Engineer: How does a nanobody grip a surface where greasy side chains lie among positive charges? The target is an SCP2 sterol-binding domain-containing protein from Hyphomicrobiales.

Target sequence: MLEALPDIINHREGLVRRGQYVSLRFLVEIGEHAFLIDIDKGRVASVQKGPFVMPSWTFALRAASDSWARFFEAVPAPGYHDLFALLKSRHLKIEGNLHPFMANLRYFKEIFSAVREEVNT

Starting nanobody: QWQLVESGGGLVQAGGSLRLSCTASGFTFSEAVMAWYRQTAGNEREWVAFIKRGDDTEYAKSVKGRFTISRDNAKNTVYLQMNSLKPEDTAVYYCATSREEEREGPQAFYWGQGTPVTVSS

Here is the predicted structure of the unmutated complex.
Amino acid sequence: MLEALPDIINHREGLVRRGQYVSLRFLVEIGEHAFLIDIDKGRVASVQKGPFVMPSWTFALRAASDSWARFFEAVPAPGYHDLFALLKSRHLKIEGNLHPFMANLRYFKEIFSAVREEVNT
Amino acid sequence: QWQLVESGGGLVQAGGSLRLSCTASGFTFSEAVMAWYRQTAGNEREWVAFIKRGDDTEYAKSVKGRFTISRDNAKNTVYLQMNSLKPEDTAVYYCATSREEEREGPQAFYWGQGTPVTVSS
């Protein structure tokens, strides 16, 4: 799923442009699995699958596997419909330097919406 | 119209404590994600603390264990309790809330005017 991010995201020129000032590494934790995602000026440069030993990242998005599964349903229930809803409901924990996530919230929400679209096609 | 008004800043000796307050109006405060940022001269604003509904909080590494963010929904007020203050904590402290997806960068947030904090050695 997340390993396909370069293919899902990098051809979406409007989304890439929205993230043009985003260059960072962030972690996504899906239950016991972890992924490091490198963004370079809005493009997904790489996705690495864990396990990791003392990884470095700007911020981490962490949730249980079933929380992500409900989020990625074609028509997710209220509270699972976007990242900020997951954050408000405490299903998602964000850790680290929250500034670039909060300052580029639509960019990150659209990345995960694009994954949702792809997995439900 | 949205308003955020910070208060409680001042001069304090290293090792001392200070409590900042931010009173909000013009939006549904109990549903809002609130944050504290700080800024030193010549630098970008730095995220300090983040509070979601209730007591779901996150802190920058530099302040974790020393600062506590809290909210009182009945008073539309968010607080920052700052303990064990260091000269490095000297900054203008800003209350902030997200504008939710309309803008990127500093314009992604609605800001108060700030309250200055000086920590002397």

Analyst: Every structure and outcome here is predicted, not measured. Numbering is sequential along each chain, not an antibody scheme. The site is largely helical, with target Phe84, Leu87, Leu98 and Met102 alongside Lys88, Arg90, Arg106 and Lys109. Each round is compared with the baseline, the best design so far.

Engineer: What about phenylalanine in place of Lys52, in the binder's CDR2?

Analyst: The lysine rests against target Leu87. This mutation is expected to help greatly, and it enters the baseline. The ring touches target Phe84, Leu87 and Met102, a hydrophobic patch that probably suits it better than a charged side chain.

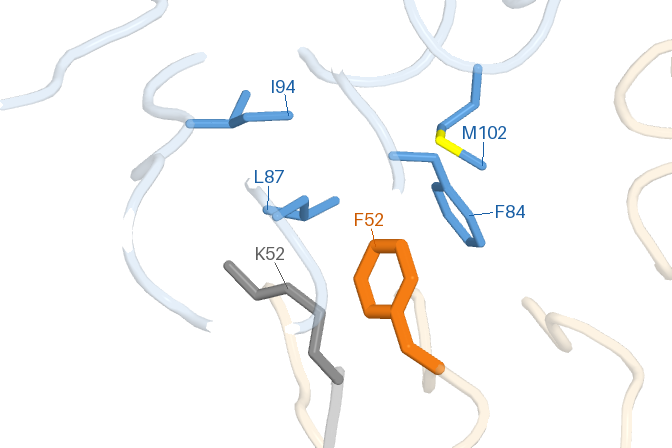
Phenylalanine (orange) in place of Lys52 (gray), with target Phe84, Leu87, Ile94 and Met102 (blue). The close-ups each come from a single predicted structure, whose polar contacts are dashed; some don't hold up in repeat predictions, and the text doesn't count them.

Engineer: And isoleucine in place of Asp56, with tyrosine in place of Gln107?

Analyst: Asp56, in CDR2, forms a salt bridge with target Arg90, while Gln107, in CDR3, has no steady partner. The pair is expected to hurt, so the baseline stands. Ile56 meets target Phe84 and Lys88, and the tyrosine reaches target Tyr21. Losing the Arg90 bridge, and another between binder Glu101 and target Arg106, may contribute.

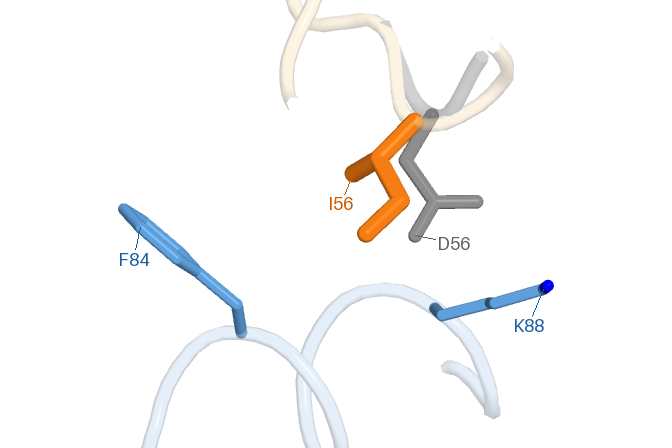
Isoleucine in place of Asp56 near target Phe84 and Lys88, with the old binder laid onto the new pose.

Engineer: Proline in place of Arg53, plus glycine in place of Glu104?

Analyst: Arg53, in CDR2, leans on target Phe84, and Glu104, in CDR3, pairs with target Arg18. Little change is expected, and neither mutation is kept. Pro53 makes a backbone hydrogen bond with target Lys88, while Gly104 only grazes the target. Gains and losses may cancel.

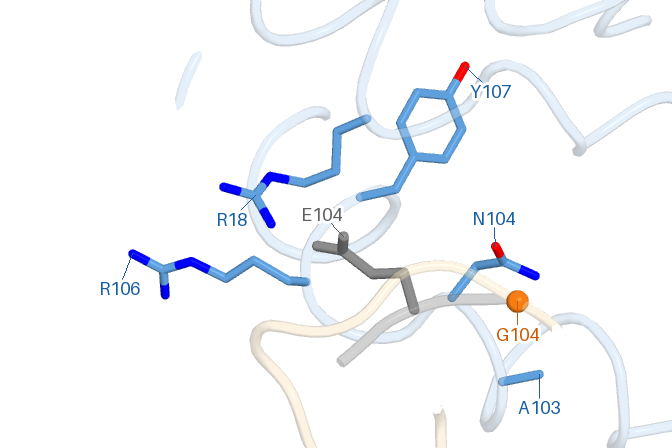
Glycine in place of Glu104, with target Arg18, Ala103, Asn104 and Arg106.

Engineer: What does tyrosine in place of Gln107 do alone?

Analyst: Although the glutamine has no lasting contact, replacing it is expected to hurt badly. No reliable bound arrangement emerges, so contacts cannot explain why. The baseline keeps glutamine.

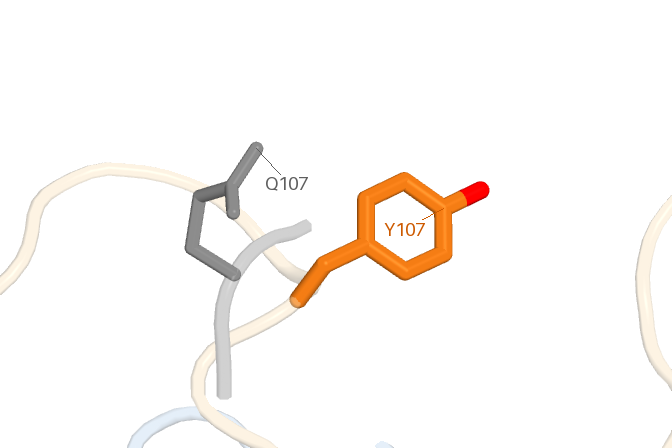
Tyrosine in place of Gln107, with no target residue close enough to draw.

Engineer: Suppose tyrosine in place of Gln107 comes with glycine in place of Glu104.

Analyst: Of the old residues, only Glu104 holds the target, at Arg18. This combination is also expected to hurt severely and is dropped. Its placement is uncertain, but the tyrosine could be enough to account for the loss.

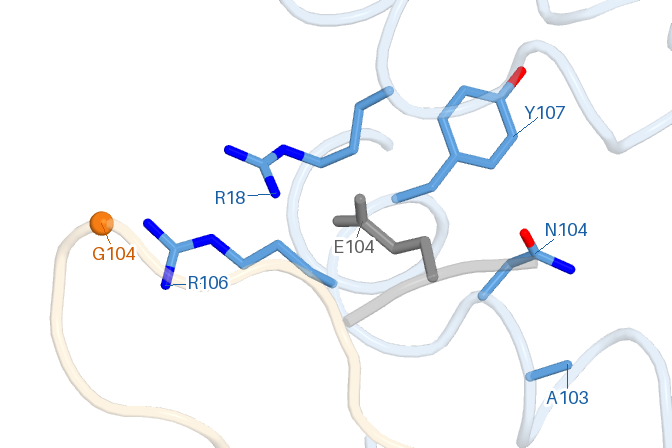
Glycine in place of Glu104, laid onto the earlier pose near target Arg18, Asn104 and Arg106.

Engineer: How about proline in place of Arg53 with isoleucine in place of Asp56?

Analyst: That gives up contact with target Phe84 and the salt bridge to Arg90. The mutations are expected to help, and both join the baseline. Ile56 lies against target Leu87 and Arg90, while Pro53 has no steady partner. Binder Val33 gains target Met102, and binder Phe52 gains target Ile94. Proline may shape the loop while isoleucine extends the hydrophobic surface, though neither is tested alone.

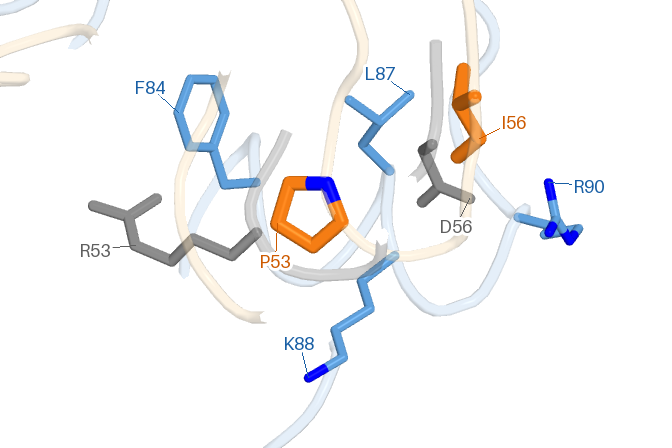
Isoleucine in place of Asp56 and proline in place of Arg53, with target Phe84, Leu87, Lys88 and Arg90.

Engineer: Leucine in place of Phe52, and isoleucine in place of Ser98?

Analyst: Phe52 touches target Phe84, Leu87, Ile94, Leu98 and Met102, while Ser98, in CDR3, just brushes that methionine. Predicted binding is about level, so the baseline stays. Both new side chains touch only Met102. Better packing at binder position 98 may offset the lost reach of the ring.

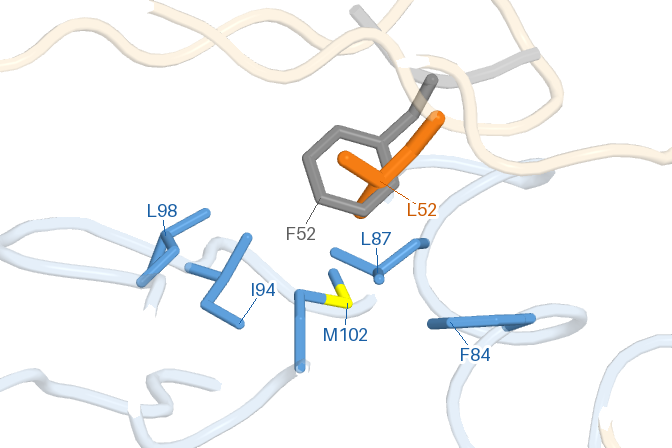
Leucine in place of Phe52, with target Phe84, Leu87, Ile94, Leu98 and Met102.

Engineer: What of aspartate in place of Glu58, with valine in place of Ser98?

Analyst: Glu58, in CDR2, lies along target Glu95 and Leu98 and hydrogen-bonds to the Gly96 backbone. Ser98 skims target Met102. Together the mutations are expected to hurt and are set aside. Val98 meets that methionine, but Asp58 retains only target Leu98, perhaps being too short for the hydrogen bond. Binder Gly105 also loses its backbone bond to target Ala103.

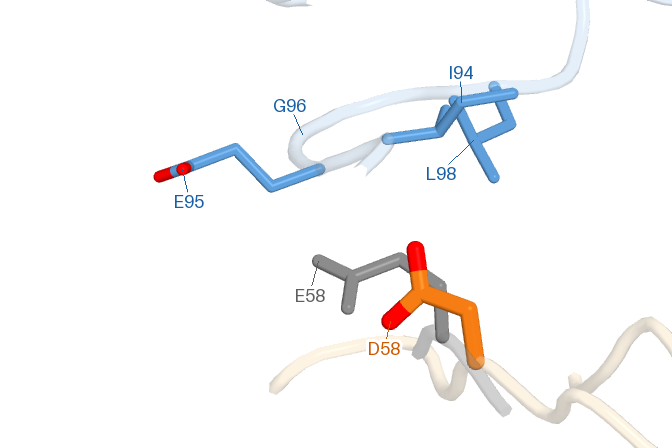
Aspartate in place of Glu58, with target Ile94, Glu95, Gly96 and Leu98.

Engineer: And valine in place of Ser98 with aspartate in place of Glu104?

Analyst: The serine hardly reaches target Met102, and the glutamate bridges to target Arg18. This pair is expected to help and is carried forward. Val98 sits against the methionine, while Asp104 touches target Asn104 and hydrogen-bonds to the backbone of Leu105, Arg106 and Tyr107. The shorter acid plausibly fits those backbone amides, though the credit may be shared.

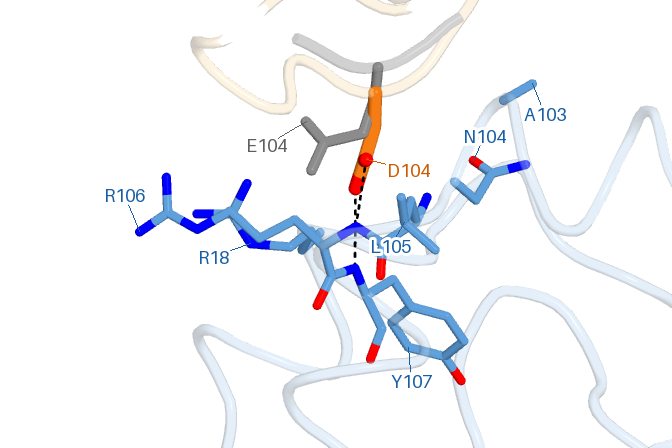
Aspartate in place of Glu104, with target Arg18 and Ala103 through Tyr107.

Engineer: Asparagine in place of Glu58?

Analyst: The glutamate still touches target Glu95 and Leu98 and bonds to Gly96. The mutation is expected to make little difference and is not adopted. Asn58 keeps target Leu98 and bonds to the Ile94 backbone, suggesting that a hydrogen bond matters more here than charge.

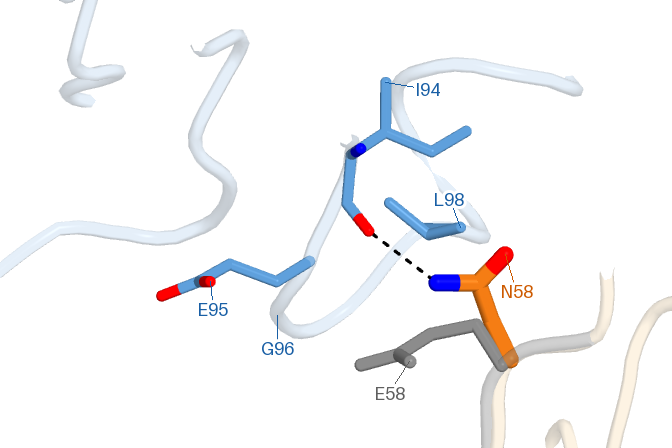
Asparagine in place of Glu58, with target Ile94, Glu95, Gly96 and Leu98.

Engineer: In CDR3, what about leucine in place of Gly105 and threonine in place of Phe109?

Analyst: Gly105 shares a backbone hydrogen bond with target Ala103, and Phe109 covers target His99, Met102 and Ala103. The change is expected to hurt, leaving the baseline as it is. Neither new residue holds a contact. Binder Gln107 gains bonds to the target backbone, apparently too little compensation.

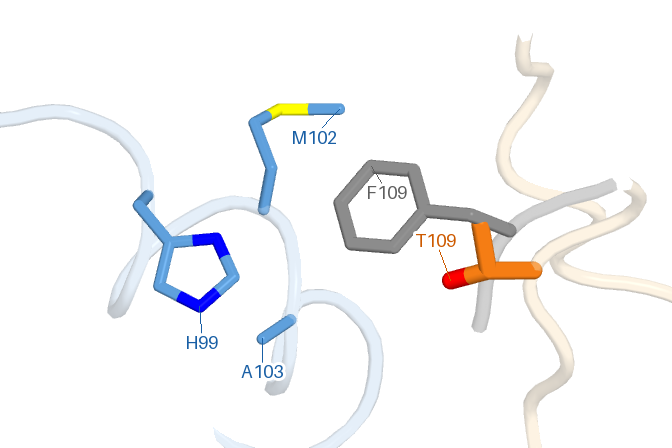
Threonine in place of Phe109, with target His99, Met102 and Ala103.

Engineer: Take lysine in place of Phe52, tryptophan in place of Pro53 and leucine in place of Ile56.

Analyst: Phe52 spans the hydrophobic patch, Pro53 grazes target Lys88, and Ile56 meets target Leu87 and Arg90. These mutations are expected to hurt greatly and are discarded. There is no dependable model of the complex, but returning a charge to that patch is a likely contributor.

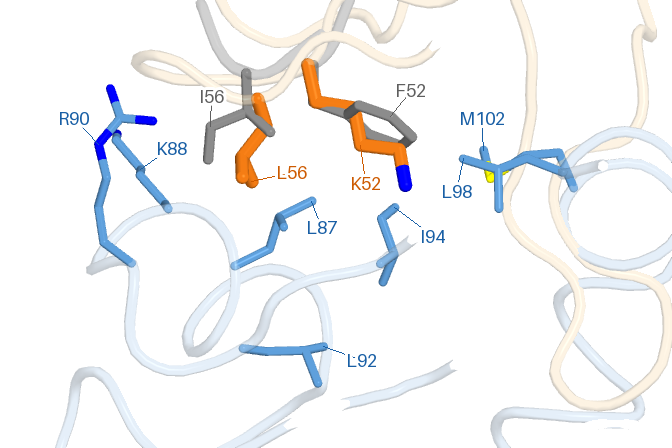
Lysine in place of Phe52 and leucine in place of Ile56, laid onto the earlier pose near target Leu87, Arg90 and Met102.

Engineer: Serine in place of Val33, with glycine in place of Asp104?

Analyst: Val33, in CDR1, contacts target Phe84 and Met102, and Asp104 holds the target backbone from Leu105 to Tyr107. The pair is expected to hurt sharply, so both old residues stay. The binder cannot be placed with confidence. Removing hydrophobic packing and a polar anchor together may be too much.

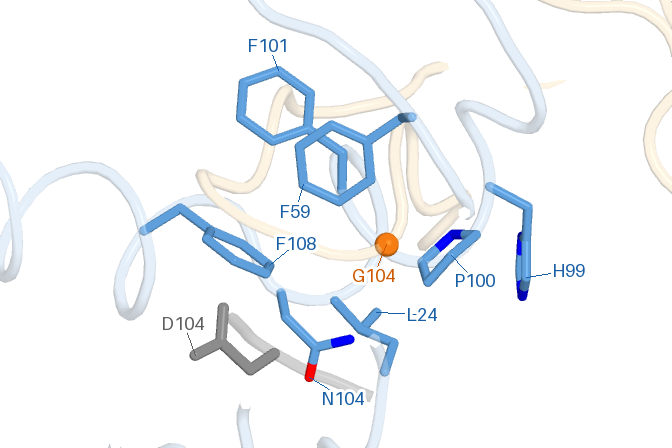
Glycine in place of Asp104, laid onto the earlier pose with target His99, Pro100, Phe101 and Asn104.

Engineer: What about phenylalanine in place of Val33, valine in place of Ile56 and threonine in place of Glu58?

Analyst: On the target, Val33 touches Phe84 and Met102, Ile56 touches Leu87 and Arg90, and Glu58 reaches Glu95, Gly96 and Leu98. The set is expected to hurt and is not kept. Phe33 adds target Leu105, Val56 keeps the same partners, and Thr58 meets target Ile94 and Leu98 without a hydrogen bond. That missing bond, or crowding by the ring, could be responsible.

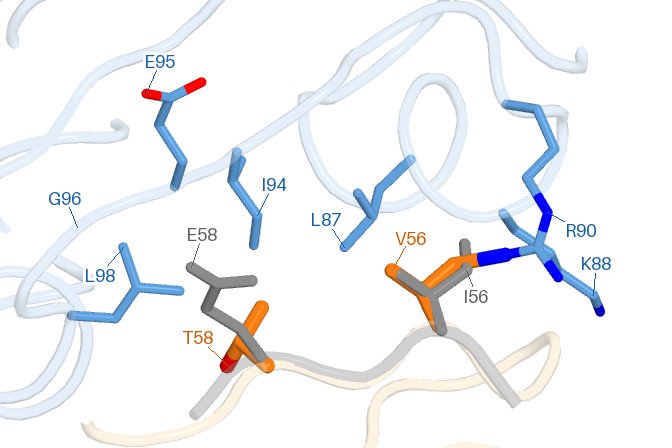
Threonine in place of Glu58 and valine in place of Ile56, with target Leu87, Arg90, Ile94, Gly96 and Leu98.

Engineer: Tyrosine in place of both Glu102 and Asp104, in CDR3?

Analyst: Glu102 brushes target Arg106, and Asp104 makes its backbone bonds. This is expected neither to help nor to hurt, and the baseline holds. Tyr102 rests on target Arg106 and Tyr104 on target Tyr21, so aromatic packing may make up for the hydrogen bonds.

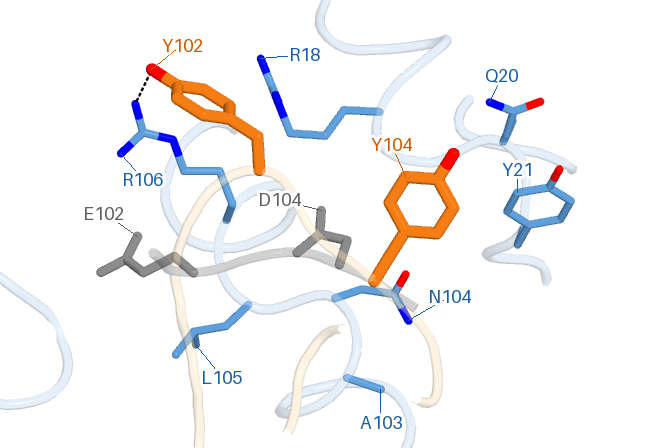
Tyrosines in place of Glu102 and Asp104, with target Arg18, Tyr21, Asn104 and Arg106.

Engineer: And proline in place of Arg103, aspartate in place of Gln107 and leucine in place of Ala108?

Analyst: Among these CDR3 residues, only Ala108 has a steady partner, target Ala103. The mutations are expected to help, and all enter the baseline. Leu108 keeps that partner, Pro103 skims target Arg106, and Asp107 has no stable contact. Binder Glu100 gains target Phe84. The contacts explain little, though a stiffer loop or more negative charge near this basic surface might contribute.

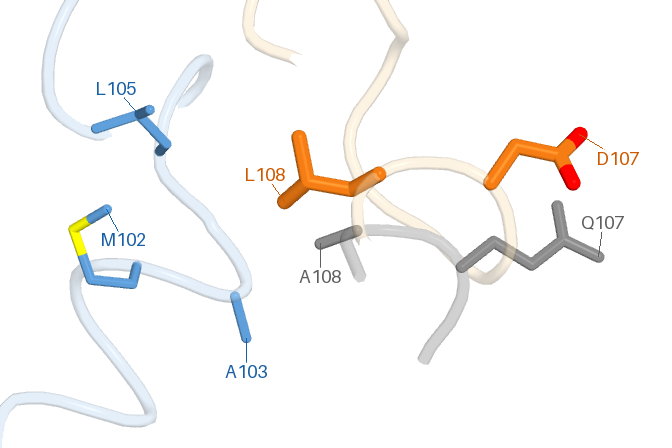
Leucine in place of Ala108 and aspartate in place of Gln107, with target Met102, Ala103 and Leu105.

Engineer: Methionine in place of Phe50, arginine in place of Gly54 and lysine in place of Glu100?

Analyst: In CDR2, Phe50 covers target Leu98 and Met102, and the Gly54 backbone bonds to target Arg90. In CDR3, Glu100 touches target Phe84 and Leu105 and pairs with Lys109. The combination is expected to hurt heavily and is dropped. No trustworthy complex emerges, but repulsion between the added positive charges and the target's is plausible.

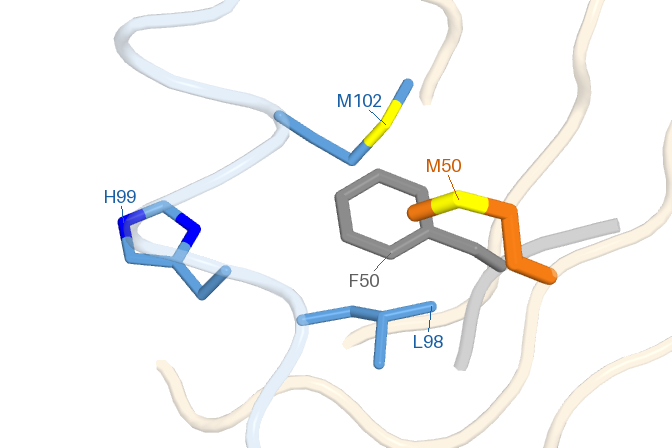
Methionine in place of Phe50, with target Leu98, His99 and Met102.

Engineer: Which design ranks highest overall?

Analyst: The one carrying Phe52, Pro53, Ile56, Val98, Pro103, Asp104, Asp107 and Leu108. It has a confidently modelled interface and is predicted to bind far better than the start.

Its sequence: QWQLVESGGGLVQAGGSLRLSCTASGFTFSEAVMAWYRQTAGNEREWVAFIFPGDITEYAKSVKGRFTISRDNAKNTVYLQMNSLKPEDTAVYYCATVREEEPDGPDLFYWGQGTPVTVSS

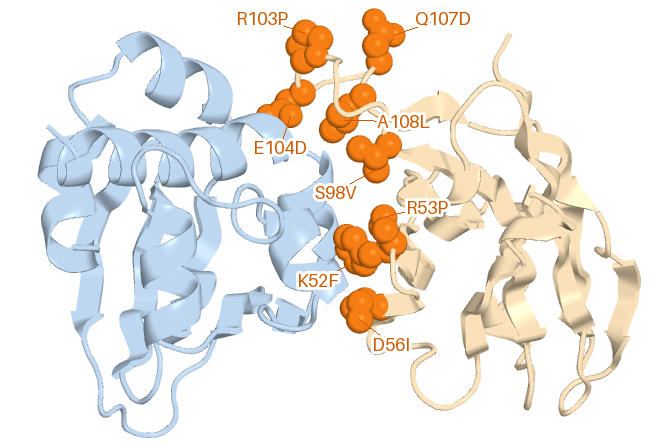
The final complex, with the target pale blue, the binder pale orange and side chains that differ from the start as orange spheres.

Engineer: So what does this target want from a binder?

Analyst: The predictions favor a hydrophobic center, with binder Val33, Phe50, Phe52, Ile56 and Val98 covering target Phe84, Leu87, Leu98 and Met102. Phenylalanine at 52 has the clearest individual support. Binder Leu108 and Phe109 extend the cover to target Ala103, while framework Tyr37 and Trp47 meet target His99.

Around that center, they favor hydrogen bonds to the target backbone, from glutamate or asparagine at binder position 58 and aspartate at 104, although tyrosines at 102 and 104 together do about as well. Acidic side chains suit the basic rim, where binder Glu31 and Glu100 pair with target Lys88 and Lys109.

They argue against lysine at binder position 52 and tyrosine at 107. Less certainly, since these mutations come in groups, they disfavor aspartate or threonine at 58, small polar residues at 33 or 109, and extra positive charge facing the rim.